User: The target is a Uma2 family endonuclease from Streptosporangiaceae.

Target sequence: MDELPEWLYPGPPGGWTADMLDRLPQDVPRGVELIDGALVWMPSQTGSHMLTVRLLEQALSVPGEFAVARGMTVTLDHRQRPRPDLLVVRRPALTLTSGTFMPEDVHLVTEVASEASIDRDRTTKPAKYAQAGIEHFWRVEEAGDRLVVYTFELEPAVKAYVPTGIHRKRLETFIGFEVDIDLDLARVIG

Starting minibinder: SDEEFFELVIIIFAILQYIQAKFKASGDHGTSEDEFMKEAEKILKKYGVDPEKFFEFIDDYEKKSQ

Here is the predicted structure of the unmutated complex.
């Protein structure tokens, strides 16, 4: 494993900030997350990852005060701008010019784990979402040819997530509204 | 201006880190520092940035931030 030259890491002098990313020209590559002042480039995604995100997006029915978004960032602070796979946000925050969401506008963050991202999805990113006050978090994993959804809810006193369920065939839960999703990935393919 | 130069520095860093990330994603963990610096020189030249000024700026900024 090669080390980066010292002057290149973690980024420009002082590290990366969200404002720096906003100033980049559109033709500069920017499919990244910002974590602790460092850029994390998104790994190549498999077909199963893409289909899982599609299944959840299509099946997730939300009340009118909310909207479902995918592939958009949340700016948690000036050194943290993760890009969750799927989001439920307050509807006024999603406009034609939206570039990023603020945590107070985010109701749910969902991460669809891959081998490349599993450790971050289990530890680093959930802690940052919880510290930012995002009330609901889901982690979606493959178990063979099936999906498993781990659901979490914020404990505000300590700003940490508490597990609320493990869902294998059907995701039935309450996050301020009822959620009932058939987790059969074959229906999306088929 | 100093603001314009800093903006170029940001752009160059984004591109160089992207190049490094692509090398890592391809499984090329043997990329030499010489090969990387060759790519860095190309990027600096493309944006009309004097390498000596670029690295001097980085060094000065790091000392100031310490």
């Amino acid at each position: 494993m090669d080390e980066l030259p010292e002057w290149l890491y973690p980024g420009p002098p002082g590290g990366w900030t969200a404002d720096m990313l906003d100033r980049l020209p559109q033709d500069v590559p920017r499919g990244v997350e910002l974590i602790d002042g460092a850029l994390v480039w998104m790994p190549s995604q498999t077909g199963s990852h893409m289909l899982t995100v599609r299944l959840l997006e299509q099946a997730l029915s939300v009340p009118g005060e909310f909207a479902v978004a995918r592939g958009m960032t949340v700016t948690l602070d000036h050194r943290q701008r993760p890009r969750p796979d799927l989001l439920v946000v307050r509807r006024p925050a999603l406009t034609l010019t939206s570039g990023t969401f603020m945590p107070e506008d985010v109701h749910l963050v969902t991460e669809v784990a891959s081998e490349a991202s599993i450790d971050r999805d289990r530890t680093t990113k959930p802690a940052k979402y919880a510290q930012a006050g995002i009330e609901h978090f889901w982690r979606v994993e493959e178990a063979g040819d099936r999906l498993v959804v781990y659901t979490f809810e914020l404990e505000p006193a300590v700003k940490a997530y508490v597990p609320t369920g493990i869902h294998r065939k059907r995701l039935e839960t309450f996050i301020g509204f009822e959620v009932d999703i058939d987790l059969d990935l074959a229906r999306v393919i088929g | 201006s100093d603001e314009e130069f800093f903006e170029l520095v940001i752009i160059i860093f984004a591109i160089l880190q992207y190049i490094q990330a692509k090398f890592k994603a391809s499984g090329d963990h043997g990329t030499s520092e010489d090969e990387f610096m060759k790519e860095a020189e190309k990027i600096l030249k493309k944006y009309g940035v004097d390498p000596e000024k670029f690295f001097e700026f980085i060094d000065d900024y790091e000392k100031k931030s310490q």

Expert: Every structure and outcome here is a computational prediction, not an assay result.

User: What happens with G30F and Y61L in the binder?

Expert: Predicted binding is far weaker, so the starting design remains the incumbent. Binder G30 is a loop residue with no lasting target contact, while Y61, in helix 3, rests on target P13. The mutant has no reliable pose, leaving the cause unclear.

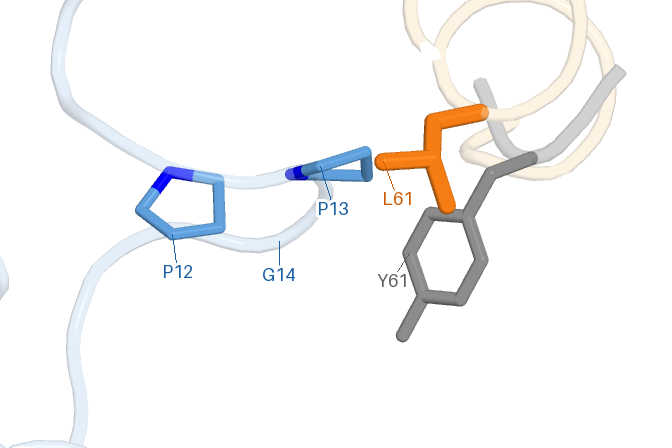
Y61L near target P12, P13 and G14, with the mutant overlaid on the earlier pose (old side chain gray, new orange, target residues blue). Here and below, any dashes link polar atoms that lie close in one sampled model; the text goes by what most predictions agree on, which may be fewer bonds.

User: How about I11T, A21Q and E62W?

Expert: This mutant outperforms in silico and becomes the incumbent. In binder helix 1, T11 keeps isoleucine's contact with target P25. Q21 still touches target W41, but its amide adds hydrogen bonds to the backbone of strand residues L39 and W41. In helix 3, E62 only grazes target W7, whereas W62 bonds to its backbone and lies against W7, P12 and P13. Either gain could help, but neither is tested alone.

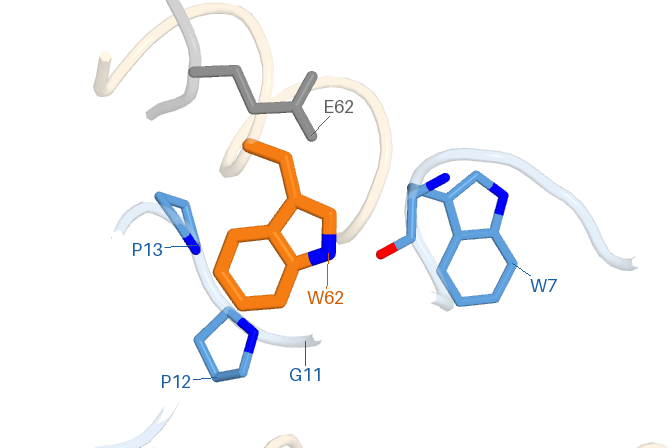
E62W with target W7, G11, P12 and P13.

User: And Q21N with W62Y?

Expert: The pair is disfavored by the calculation, and the incumbent stays. Binder N21 touches target W41 but loses the backbone hydrogen bonds, probably because it is a carbon shorter. Binder Y62 retains target P13 but gives up W7 and P12.

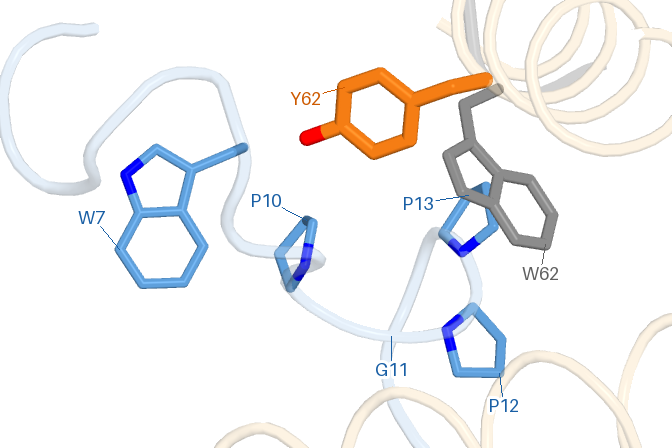
W62Y beside target W7 and P10 through P13.

User: What do I10L and F13W do?

Expert: They are predicted to strengthen binding, and both carry forward. In binder helix 1, L10 keeps target W16 but lets go of L24. Binder W13 retains phenylalanine's packing on target G11, P12 and W16, trades W7 and L8 for Y9, and hydrogen-bonds to the Y9 backbone. Tryptophan offers a ring NH that phenylalanine lacks, a plausible advantage, though the swaps are not separated.

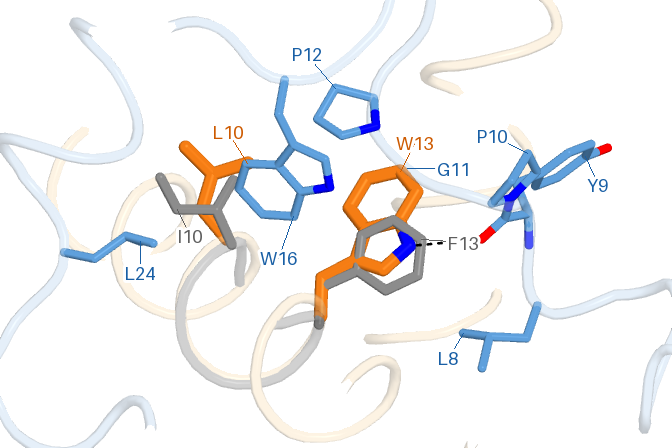
F13W and I10L with target L8 through P12, W16 and L24.

User: What about Y18E and Q21M?

Expert: They are predicted to be severely damaging and are dropped. Binder Y18, in helix 1, spans target P29 and W41; glutamate keeps only W41 and puts a charge beside a nonpolar surface. Binder M21 also touches W41, but has no amide to bond with the strand backbone.

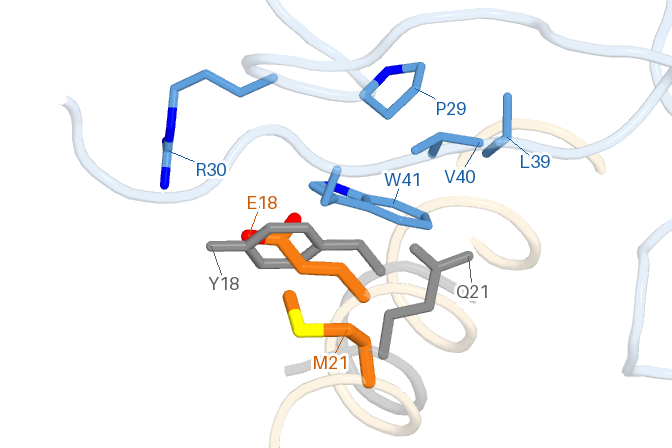
Q21M and Y18E near target P29, R30 and L39 through W41.

User: Suppose we take A14K and F55Y.

Expert: Predicted binding is much weaker, so the incumbent holds. Binder A14, in helix 1, sits against target W16 and V28, and F55, in helix 3, against target W7. Neither replacement keeps a stable contact, and the binder docks differently. A long, charged lysine may not fit alanine's nonpolar niche.

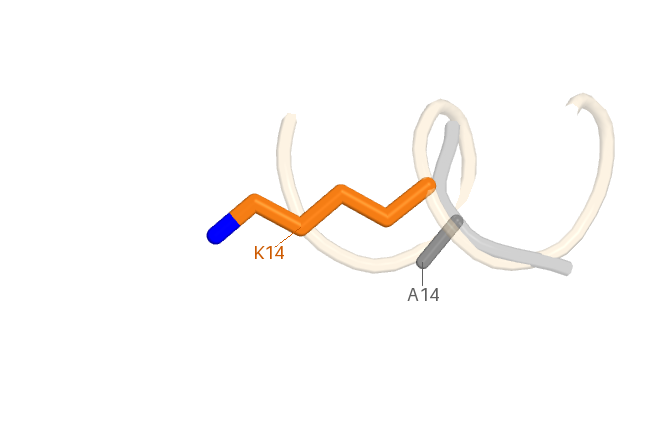
A14K with the old binder overlaid on the new pose, where no target residue is near enough to draw.

User: How do L10A, F36Y and D59E fare?

Expert: They underperform in silico and are not kept. Binder A10 still touches target W16, with less side chain to offer. Binder F36, in helix 2, covers target L4, P5, W7 and L8; tyrosine keeps only the leucines, perhaps because its hydroxyl suits this greasy patch poorly. In helix 3, D59E loses a hydrogen bond to target Y9.

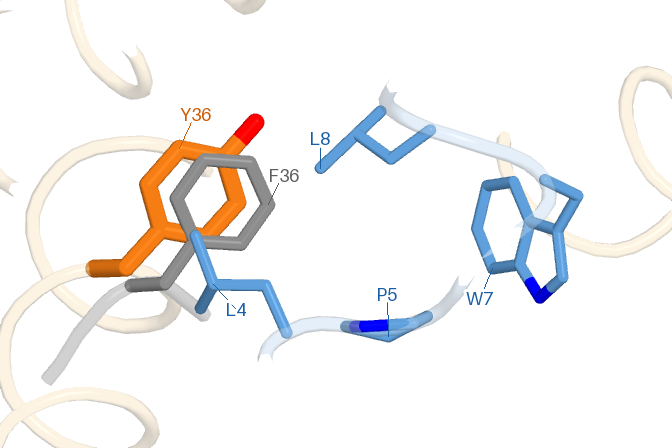
F36Y with target L4, P5, W7 and L8.

User: And A14V, L16Y and I58N?

Expert: The calculation strongly disfavors them, leaving the incumbent in place. There, binder A14 meets target W16 and V28, binder L16 meets target L8, and binder I58 meets target Y9. No dependable pose emerges for the mutant, so crowding at 14 or 16 and lost hydrophobic packing at 58 are only guesses.

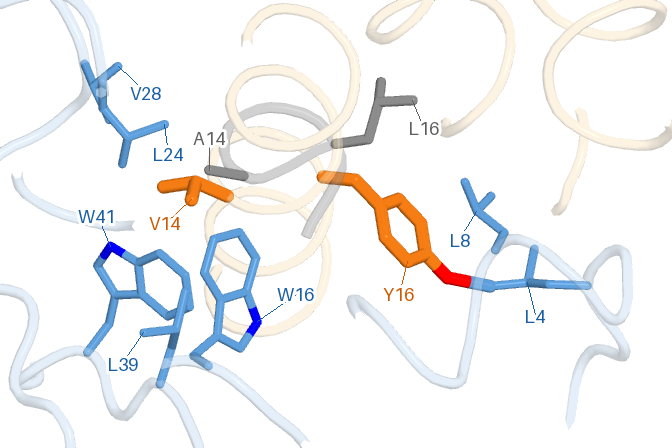
A14V and L16Y with target L4, L8, W16, L24, V28, L39 and W41.

User: What comes of A14P with I58V?

Expert: They are predicted to weaken binding sharply and are discarded. Binder P14 keeps target W16 and V28 and adds L24, while position 58 shifts from target Y9 to W7. However, binder L10 leaves target W16, and binder E7 loses its salt bridge to target R23. Proline has no backbone NH and may distort helix 1.

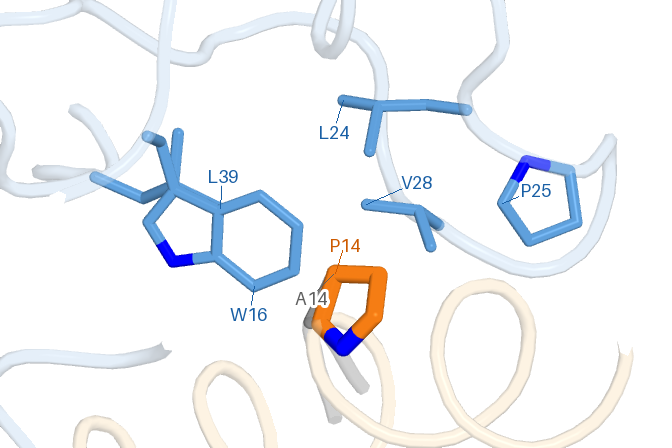
A14P among target W16, L24, P25, V28 and L39.

User: What about T11S, F55R and Y61R?

Expert: This mutant underperforms badly in silico, and the incumbent stands. Binder S11 preserves the contact with target P25. Binder R55 abandons target W7 for P5 and the E3 backbone, and R61 scarcely reaches target P13, where tyrosine covers both P12 and P13. Arginine seems a poor substitute for aromatic packing on these rings.

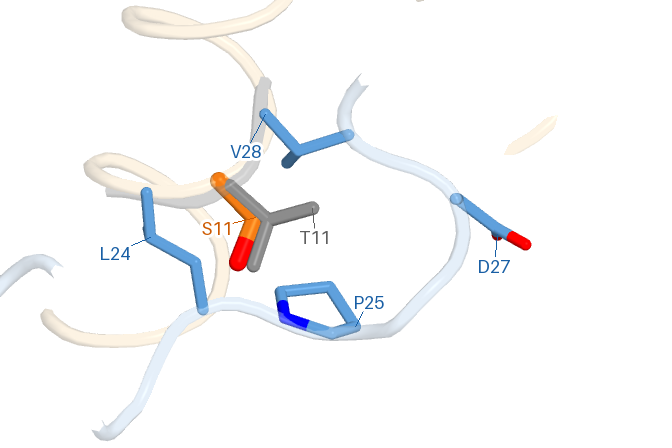
T11S near target L24, P25, D27 and V28.

User: How about Q21H, K24F and S32E?

Expert: Predicted binding is far weaker, and none is retained. Binder H21 touches target W41 without glutamine's backbone bonds. K24F, in helix 1, loses contact with target M1, and the loop swap S32E loses a faint one with target L4. The missing hydrogen bonds are a likely contributor.

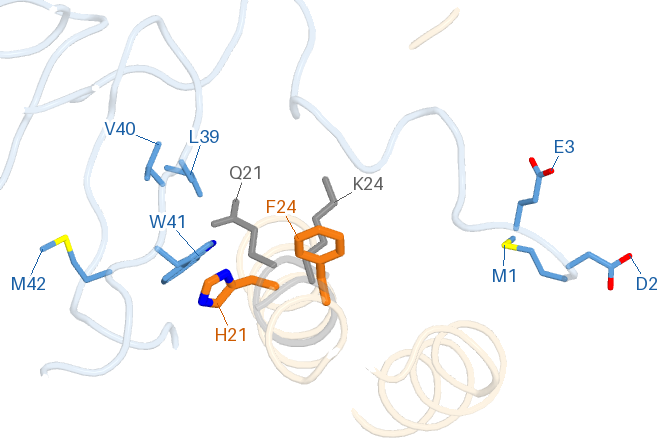
Q21H and K24F with target M1 through E3 and L39 through M42.

User: And W13Y with Y18L?

Expert: They are heavily disfavored by the calculation, so the incumbent is unchanged. The swaps remove the binder's tryptophan from target Y9, G11, P12 and W16, and its tyrosine from target P29 and W41. Both rings may matter, but without a trustworthy pose the new contacts are unknown.

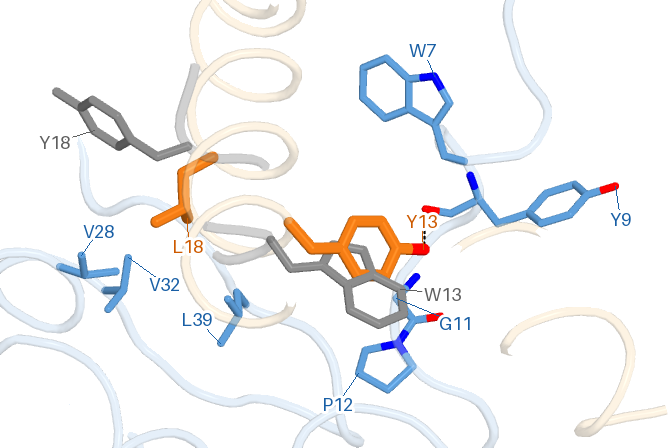
W13Y and Y18L with target W7, Y9, G11, P12, V28, V32 and L39.

User: What do E7Q and T31M do?

Expert: They are predicted to be advantageous, making this mutant the incumbent. Binder Q7, in helix 1, gives up the salt bridge and merely brushes target R23, while loop residue M31 grazes target L4 just as threonine does. These contacts do not explain the gain. Elsewhere, binder W13 bonds to the backbone of target W7, binder F54 packs against W7, and binder W62 exchanges target P12 and P13 for E6.

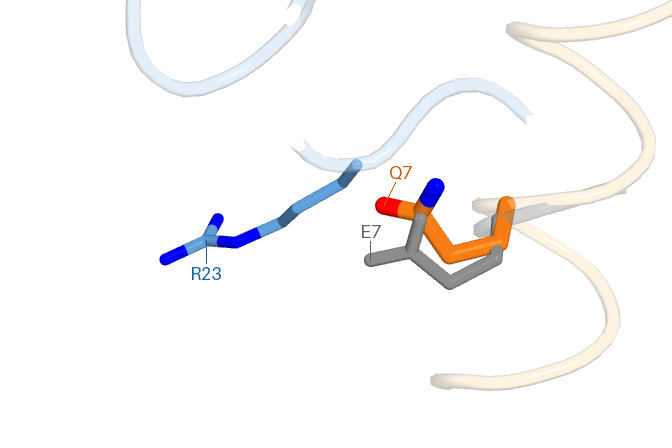
E7Q beside target R23.

User: What about Q21W and F36P?

Expert: They are predicted to weaken binding and are left behind. Binder W21 spreads over target W41, M42 and P43 but forfeits the strand hydrogen bonds. Binder P36 keeps only target L4, losing P5, W7 and L8, and may also disturb helix 2.

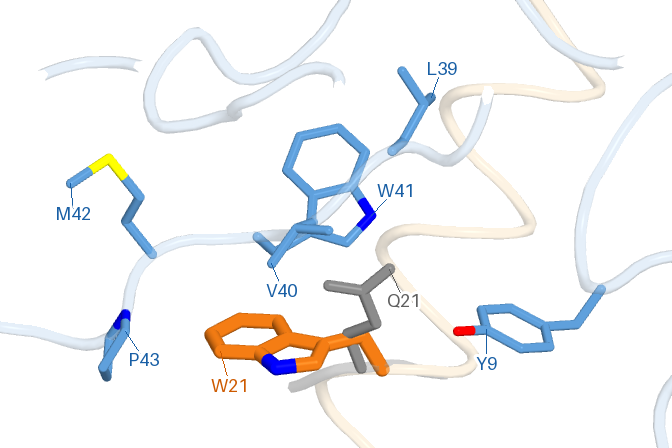
Q21W with target Y9 and L39 through P43.

User: And L16F with Y18L?

Expert: The mutant falls far short in silico, so the incumbent remains. Binder L16 has only glancing contact with target W7 and L8, whereas binder Y18 lies against target P29 and W41. The mutant's pose is too uncertain to interpret, but every mutant that replaces Y18 fares much worse, suggesting its ring matters.

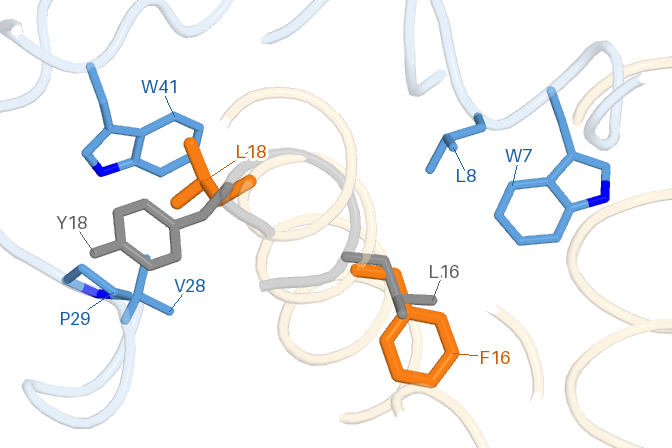
Y18L and L16F overlaid on the earlier pose, with target W7, L8, V28, P29 and W41.

User: Which design is best overall?

Expert: The one carrying E7Q, I10L, I11T, F13W, A21Q, T31M and E62W. Its predicted binding is far stronger than the start's, and its interface is modelled with confidence.

Sequence: SDEEFFQLVLTIWAILQYIQQKFKASGDHGMSEDEFMKEAEKILKKYGVDPEKFFEFIDDYWKKSQ

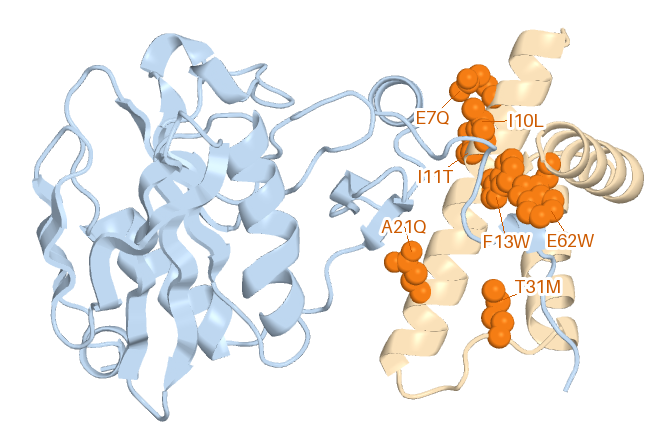
The whole final complex, with the target pale blue, the binder pale orange and side chains that differ from the start as orange spheres.

User: What does this target want from a binder?

Expert: The predictions favor broad nonpolar packing combined with hydrogen bonds to the target's backbone, though swaps made together leave each position's role an inference.

On binder helix 1, they favor leucine at 10 against target W16, tryptophan at 13 against target W7, G11, P12 and W16, a small alanine at 14 by target W16 and V28, and tyrosine at 18 over target P29 and W41. Binder Q21 bonds to the backbone of target L39 and W41, which no tested alternative does. Binder Q17, never swapped, bonds to target W16 and the backbone of L8 and P10.

From the other helices, binder F36, F54, F55, I58 and W62 surround target W7, binder Y61 covers target P13, and binder Y47 hydrogen-bonds to target D27. A salt bridge to target R23 appears dispensable.

The predictions argue against larger side chains or proline at binder position 14, proline or tyrosine at 36, charged residues in place of the rings at 18, 55 and 61, and giving up the glutamine at 21.